Designing a nanobody against an I42 family protease inhibitor

The site on this target, an I42 family protease inhibitor from Micrococcaceae, poses a problem of mixed chemistry. Aromatic and aliphatic side chains lie among amides, charged groups and exposed backbone. A binder has to cover the greasy parts while supplying partners for the polar groups it takes away from water.

The target sequence is: MINVVAGEMFTVDFRATPSTGYQWSVTGIPDAVELVENRFVPDGPAADPAPRAGAGGTHTFTFLANHNGRIVLHFELKRVWEETGIDHRDVAVTIG

The starting nanobody is: QVQLVESGGGLVQAGGSLRLSCTASGRTSSNYNMAWFRQAPGKEREFLATVMWIGDGTYYMDSVKGRFTISRDKGKNTVYLQMDSLKPEDTAVYYCTAASVGLNKFSYWGQGTQVTVSS

The predicted pose of the binder on its target:
């Protein structure tokens, strides 16, 4: 449950491993919020001088809360070129 | 909106190489996942490779893995597909496409560039 005041921003975080092709995405964004930014922060520097495939990090979605209300954000872990996701998460948000 | 323009297609003999480019223009302040698809005559459009906004991660279909390399020059808003060891079955129209990060669809497509591989 996220509680936020209209006019303010909030974030939702997910673990990400970009080389797999699976990404979290949000579907059907309600009018009460706006997706304003995506940010990926890799985990700390690699200890191995060779790059490692599958390096992980944090994907942060940033939303602007536009209107009072209660909404649910639906996220899906999926390859954008495939029909079926492998995971999903719902996040309840109260604005007001 | 975003406009995508592909270049670099042409005729090449089997075993040869081509490098495709795709330049994005327009409202490019958002980050995009970039990908290449192809479509051979009479077949469905086929995903080939992607370079993702998140961590510059890449993924390849098995049919092209080891032969094709996707890369991105963020300073030029350009994505490349280096195609080596080309085969006649690689003959197709190649499309560049972009998906806004965080959304679940490729929303922007180029017009395509023809690649023809002769035996």
């Amino acid at each position: 449950m996220i509680n936020v005041v209209a006019g303010e921003m909030f974030t939702v975080d997910f673990r990400a491993t970009p080389s797999t092709g699976y990404q979290w995405s949000v579907t059907g964004i309600p009018d009460a919020v706006e997706l304003v930014e995506n940010r990926f922060v890799p985990d700390g520097p690699a200890a191995d001088p060779a790059p490692r495939a599958g390096a992980g990090g944090t994907h942060t979605f940033t939303f602007l809360a536009n209107h009072n209300g209660r909404i649910v954000l639906h996220f899906e872990l999926k390859r954008v070129w495939e029909e079926t996701g492998i995971d999903h998460r719902d996040v309840a948000v109260t604005i007001g | 909106q975003v406009q995508l323009v592909e270049s670099g297609g042409g005729l090449v003999q089997a075993g040869g190489s081509l490098r495709l480019s795709c330049t994005a223009s327009g409202r490019t302040s958002s980050n995009y996942n970039m990908a290449w698809f192809r479509q051979a005559p009479g077949k469905e459009r086929e995903f080939l490779a992607t370079v993702m906004w998140i961590g510059d991660g890449t993924y390849y279909m098995d049919s092209v893995k080891g032969r094709f390399t996707i890369s991105r020059d963020k300073g030029k808003n350009t994505v490349y597909l280096q195609m080596d060891s080309l085969k006649p079955e690689d003959t197709a129209v190649y499309y560049c496409t972009a998906a806004s990060v965080g959304l679940n669809k490729f929303s922007y497509w180029g017009q395509g560039t023809q690649v023809t591989v002769s035996s």

Residues are numbered sequentially along each chain, not by an antibody convention. Every structure and every effect on binding here is computed, a judgement from a modelled interface rather than a measurement. Each candidate is compared with the parent sequence, the best design up to that point.

The first candidate changes Phe106 to Leu in CDR3 and comes out level in the prediction. The phenyl ring lies against the target's Val80 and Trp81. Leucine reaches only Val80, while the binder's Phe37 picks up Trp81, perhaps compensating. The parent sequence stays.

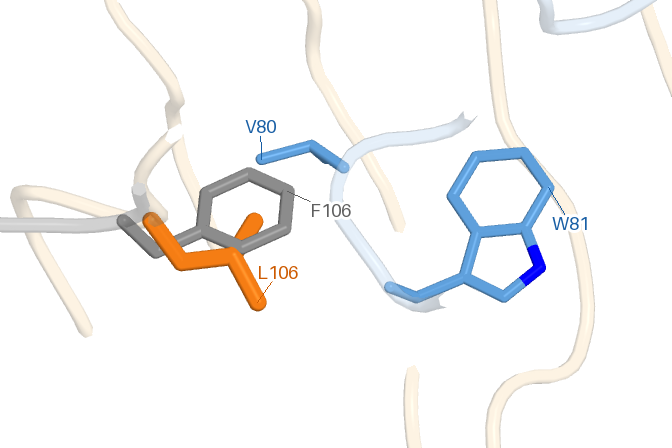
Phe106 to Leu beside Val80 and Trp81, with the old side chain gray, the new one orange and target residues blue. Dashes in these pictures mark polar contacts in a single prediction; the description keeps to bonds found in a majority of the models.

Leu103 to Pro, also in CDR3, is predicted to leave binding about the same. Leucine only grazes the target's Ser25, Val26 and Ile29, and proline grazes the first two, so there is little packing to lose. The binder's Val101 gives up a backbone hydrogen bond to the target's Asn38. Leucine is retained.

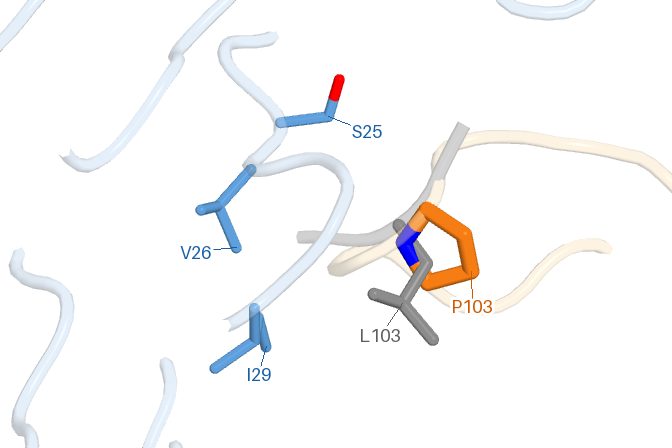
Leu103 to Pro near the target's Ser25, Val26 and Ile29.

With Gly57 to Ala in CDR2, the design is expected to be a stronger binder. Glycine hardly reaches the target's Pro18, whereas alanine's methyl group rests against that nonpolar ring, plausibly filling a small gap. This candidate becomes the parent sequence.

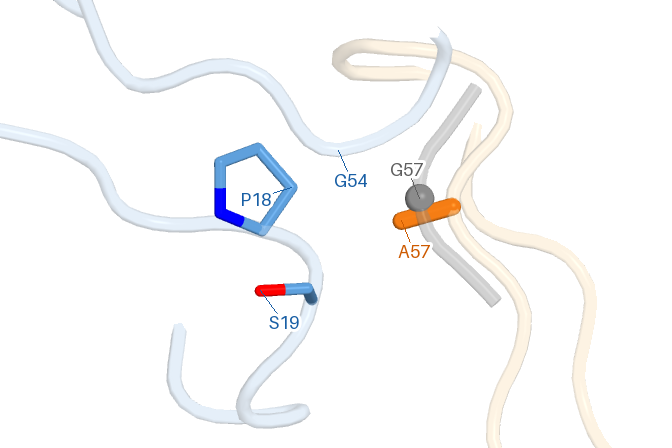
Gly57 to Ala with the target's Pro18, Ser19 and Gly54.

Thr50 to Ile, in CDR2, comes out behind in the prediction. Both side chains contact the target's Trp81, but their neighbours shift. The binder's Tyr59 gains hydrogen bonds to the target backbone at Ser19 and Thr20, while its Met52, Trp53 and Ile54 lose packing on the target's Gln23, Asn38 and His59, respectively. The losses may outweigh the gains, and threonine stays.

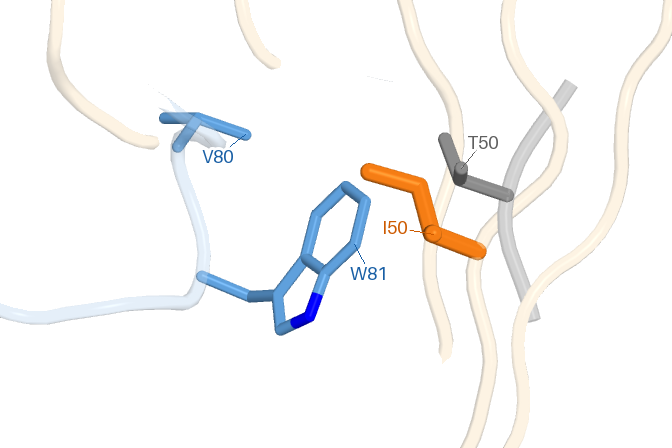
Thr50 to Ile beside the target's Val80 and Trp81.

Changing Asn104 to Leu in CDR3 makes the design much less likely to bind, by the model. Asparagine sits against the target's Ser25 and Lys78 and hydrogen bonds to Glu76. With leucine, the complex has no reliable predicted arrangement. A hydrocarbon probably suits these polar surroundings poorly, and the substitution is dropped.

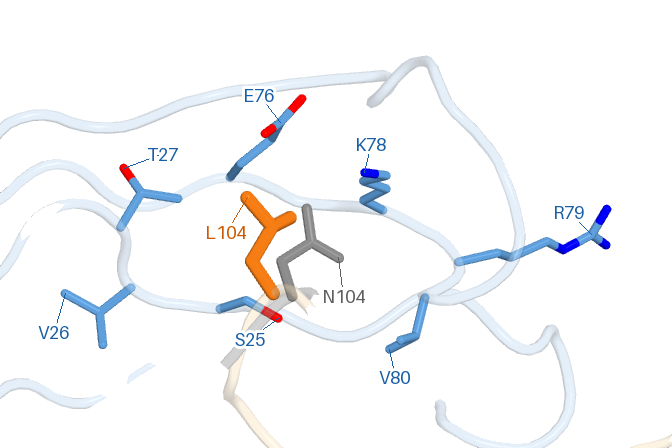
Asn104 to Leu among target residues including Ser25, Glu76 and Lys78.

Asn33 to His, in CDR1, is predicted to weaken binding sharply. The asparagine hydrogen bonds to the target's Gln23, and with histidine the nanobody cannot be placed with confidence. Histidine can also form hydrogen bonds, so the trouble may be the size and geometry of its ring. Asn33 remains.

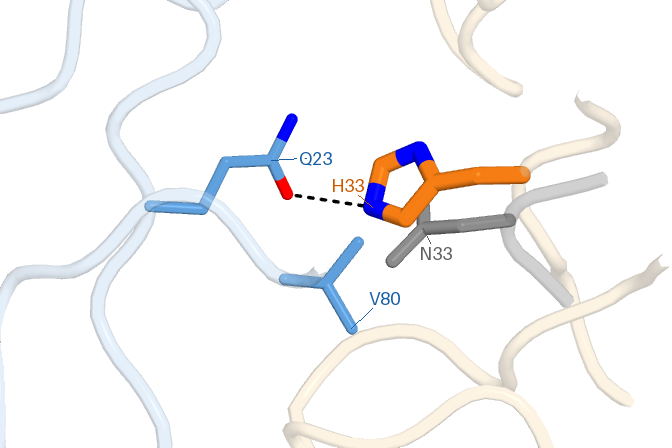
Asn33 to His with the target's Gln23 and Val80.

The next candidate combines Gly102 to Ser with Phe106 to Leu, both in CDR3, and the modelled interface improves. Serine preserves glycine's backbone hydrogen bond to the target's Val26 and adds packing on Leu35. Leucine again holds the target's Val80 and releases Trp81. Nearby, the binder's Leu103 settles onto Val26, and its Val101 moves a backbone hydrogen bond from the target's Asn38 to Gln23. Leu106 alone was neutral earlier, but serine is not tested alone, so the gain belongs to the pair. Both enter the parent sequence.

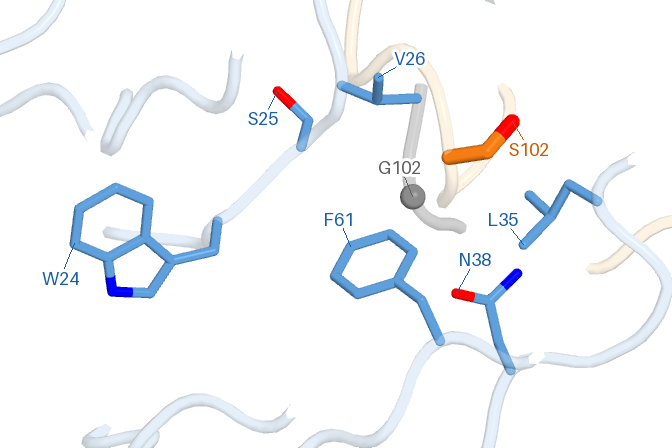
Gly102 to Ser among target residues including Val26, Leu35 and Asn38.

On this background, Thr50 to Ile comes out ahead in the prediction. Either residue contacts the target's Trp81, and replacing a hydroxyl with hydrocarbon may suit the indole ring. The contacts do not explain the gain, since the only changes are losses: the binder's Met52 leaves the target's Gly21, and its Asn104 loses a backbone hydrogen bond to Lys78. The same substitution fell behind before CDR3 changed, so its value depends on context. Ile50 is carried forward.

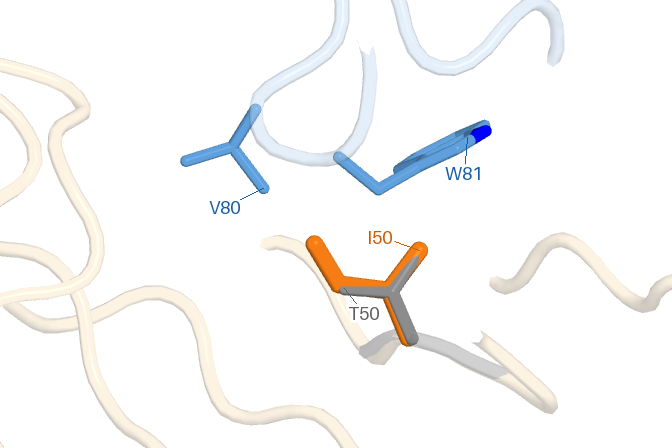
Thr50 to Ile in the new background, beside the target's Val80 and Trp81.

Gly55 to Val, in CDR2, is expected to give a much weaker binder. Glycine makes a backbone-to-backbone hydrogen bond with the target's Gly54. Valine exchanges it for packing on the target's Phe40, and the binder's Met52 and Ile54 lose contact with the target's Gln23 and His59. The loop may need a backbone shape that glycine adopts most easily, and glycine is kept.

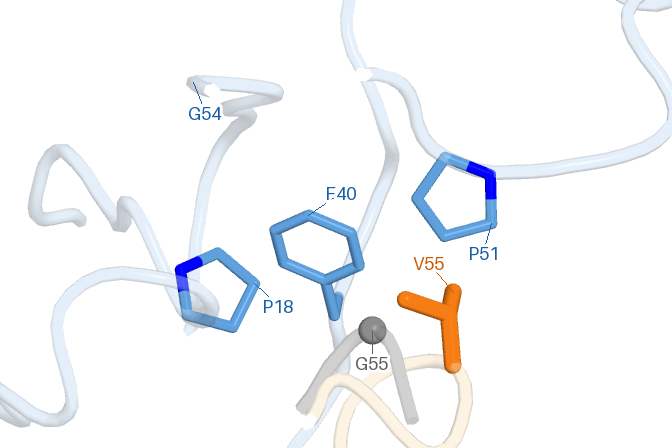
Gly55 to Val near the target's Pro18, Phe40 and Gly54.

When Ser100 is changed to Gly in CDR3, the modelled interface deteriorates. Serine has no lasting contact with the target, and glycine only brushes Gln23. Elsewhere some packing is gained, but the binder's Ser102 leaves the target's Leu35 and its Tyr59 leaves Thr20. Glycine may make the loop too flexible, so the parent sequence stands.

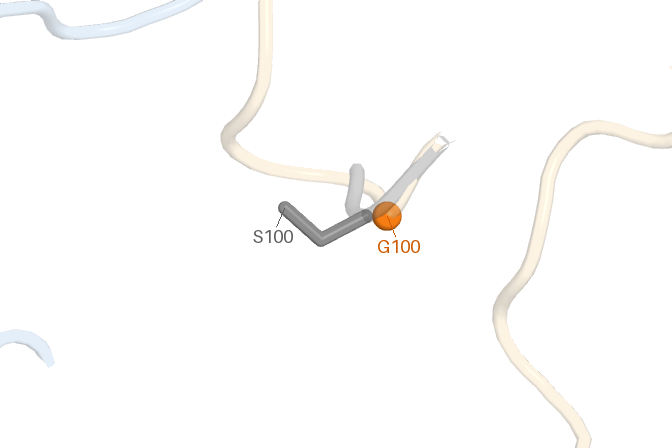
Ser100 to Gly, with no target residue close enough to be drawn.

A candidate pairing Ser29 to Ala with Tyr32 to Leu, both in CDR1, is less likely to bind, by the model. Neither position touches the target steadily, before or after. Yet the binder's Ser102 and Leu103 lose their packing on the target's Leu35 and Val26, suggesting an indirect effect on CDR3. Neither substitution can be blamed alone, and neither is kept.

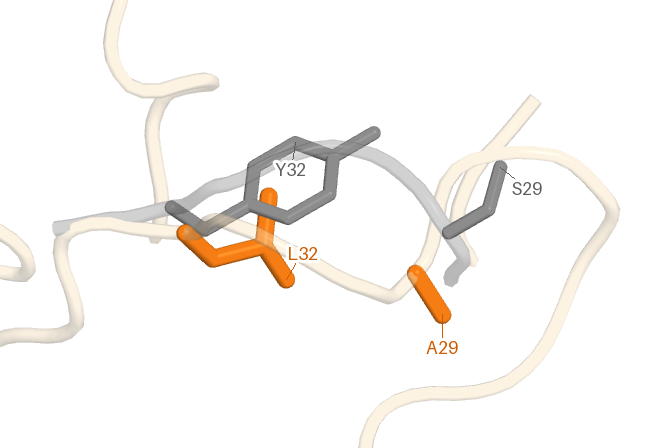
Ser29 to Ala and Tyr32 to Leu, with the old binder laid onto the new pose and no target residue near enough to draw.

Gly55 to Ser comes out far behind in the prediction. The backbone hydrogen bond to the target's Gly54 disappears again, and serine scarcely reaches Phe40. Since a small polar residue fares as poorly as valine, the likely requirement in this part of CDR2 is to have no side chain at all. Gly55 stays.

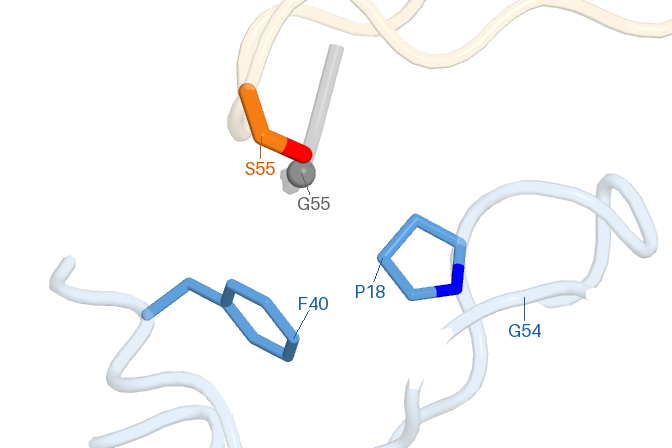
Gly55 to Ser near the target's Pro18, Phe40 and Gly54.

Together, Thr58 to Ile in CDR2 and Ser100 to Gly in CDR3 are predicted to weaken binding greatly. Position 58 only skims the target's Ser19 either way, and position 100 makes no stable contact. The binder's Trp53 gains a hydrogen bond to the target's Gln23, but CDR3 loses packing on Leu35 and Val26 and a hydrogen bond to the Lys78 backbone. The pair is discarded.

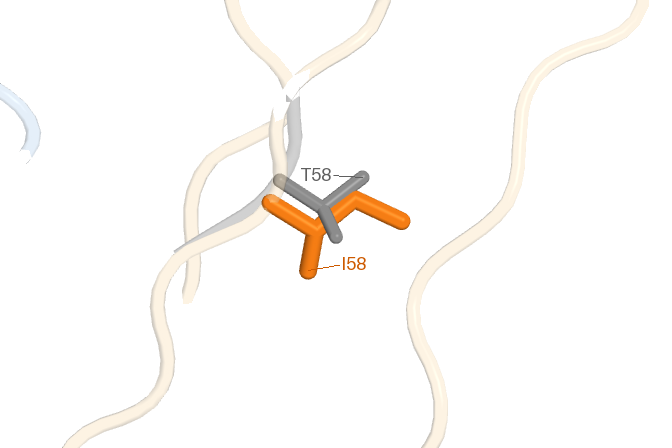
Thr58 to Ile, with no target residue close enough to be drawn.

Thr58 to Ile by itself leaves the modelled interface essentially unchanged. Both residues lie at the margin, just reaching the target's Ser19, so the added hydrocarbon has little to cover. The preceding setback thus seems to need Gly100, although the pair fares worse than glycine alone. The parent sequence keeps threonine.

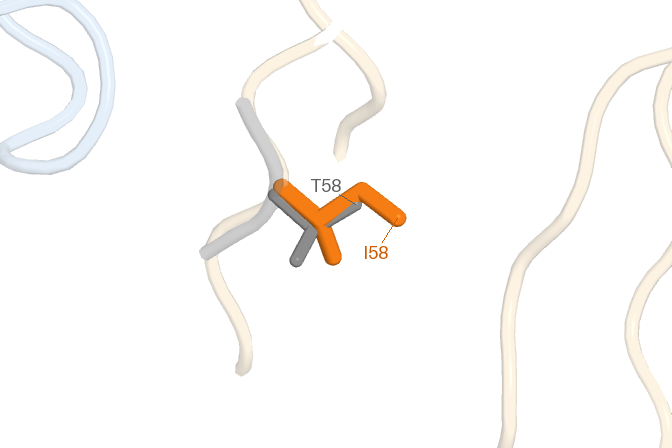
Thr58 to Ile as a single substitution, with no target residue within drawing range.

With Leu106 to Glu in CDR3, the design is far less likely to bind, by the model. Leucine covers the target's Val80, whereas glutamate finds no consistent partner, and the binder's Asn104 loses its hold on both Val80 and the Lys78 backbone. A carboxylate presumably prefers water to this nonpolar patch. Leucine stays.

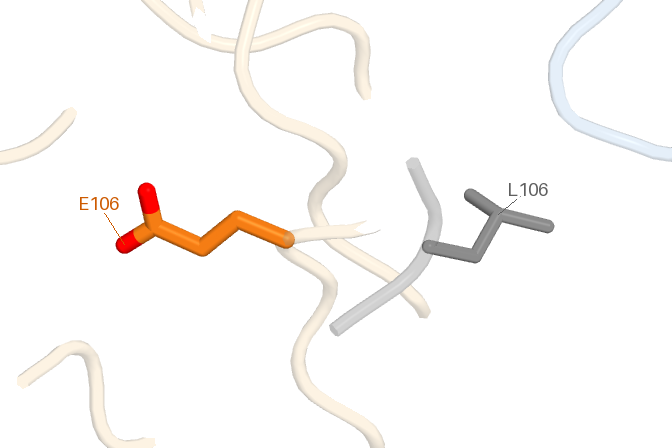
Leu106 to Glu, with the old binder laid onto the new pose and no target residue near enough to draw.

Returning Leu106 to Phe makes the modelled interface deteriorate markedly. The ring reaches the target's Trp81 as well as Val80, but the binder's Tyr59 loses its packing on Thr20 and its hydrogen bond to Arg79, and Ser102 leaves the target's Leu35. Phenylalanine and leucine were equivalent in the starting design, so the substitutions accepted since may leave less room for a ring. Leu106 is retained.

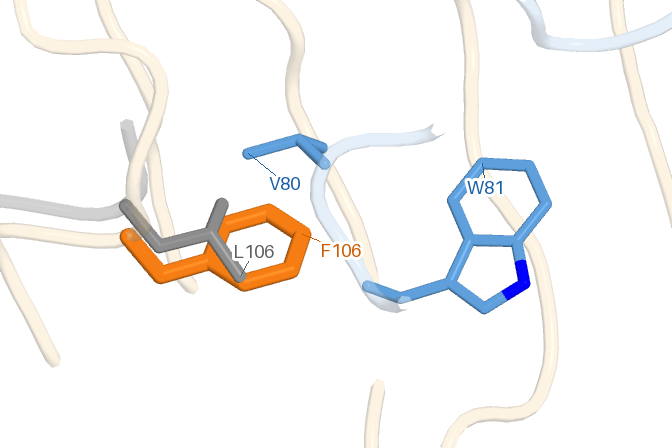
Leu106 to Phe beside the target's Val80 and Trp81.

Leu106 to Trp is expected to produce a far weaker binder. The indole also spans the target's Val80 and Trp81, while the binder's Trp53 and Ile54 lose packing on the target's Asn38 and His59, and Tyr59 again loses its bond to Arg79. Extra bulk here seems to displace CDR2, and the substitution is set aside.

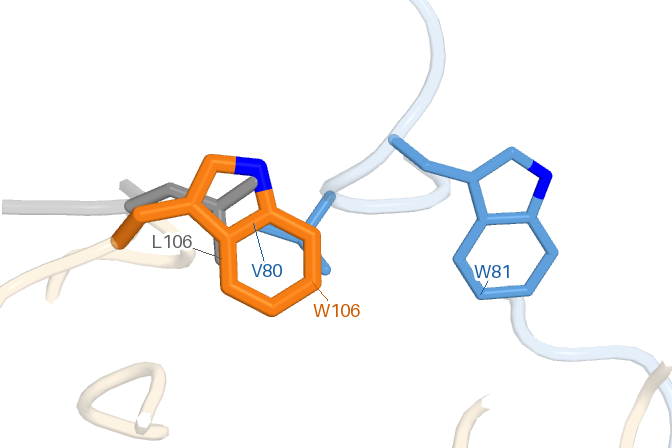
Leu106 to Trp beside the target's Val80 and Trp81.

Ser29 to Ala in CDR1, combined with Ser100 to Gly in CDR3, comes out behind in the prediction. Neither position has a steady target contact in either form, yet CDR3 loses packing on the target's Leu35 and Val26 and a backbone hydrogen bond to Gln23. The result resembles that of Gly100 alone, so alanine offers no evident rescue. The parent sequence is unchanged.

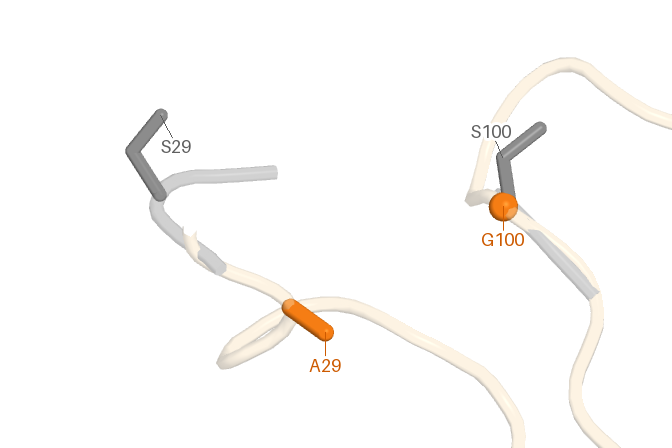
Ser29 to Ala and Ser100 to Gly, with the old binder laid onto the new pose and no target residue near enough to draw.

The best design overall carries Thr50 to Ile, Gly57 to Ala, Gly102 to Ser and Phe106 to Leu. Its interface is modelled with confidence, and it is expected to be a much stronger binder than the starting nanobody.

Its sequence is: QVQLVESGGGLVQAGGSLRLSCTASGRTSSNYNMAWFRQAPGKEREFLAIVMWIGDATYYMDSVKGRFTISRDKGKNTVYLQMDSLKPEDTAVYYCTAASVSLNKLSYWGQGTQVTVSS

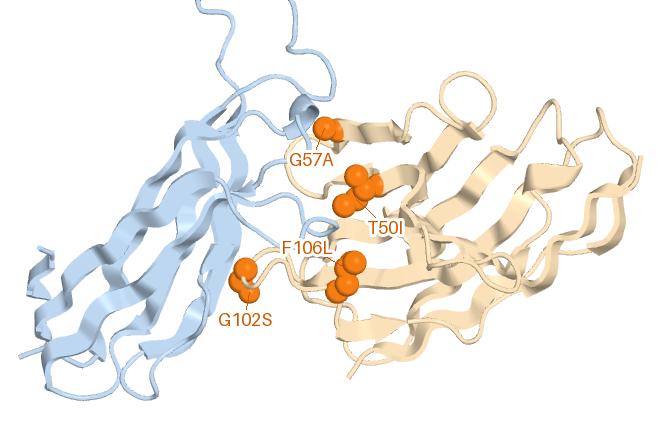
The final complex, with the target pale blue, the binder pale orange and the side chains that differ from the start as orange spheres.

For this target, the predictions favor nonpolar side chains of fitted size over its greasy patches. The binder's Phe47, Ile50 and Tyr59 gather around the target's Trp81, its Ala57 and Ile54 cover Pro18, and its Leu106 covers Val80. The preferences for Ile50 and Leu106 appear only alongside the other accepted substitutions.

At the polar groups, the predictions favor small amides, with the binder's Asn33 facing the target's Gln23 and its Asn104 facing the Lys78 backbone. Backbone pairing joins the binder's Gly55 to the target's Gly54, and its Ser102 to Val26. Binder positions 58 and 103 tolerate the substitutions tried. The changes to avoid are a side chain at 55, histidine at 33, leucine at 104, glycine at 100 and, once the rest is in place, a negative charge or an aromatic ring at 106.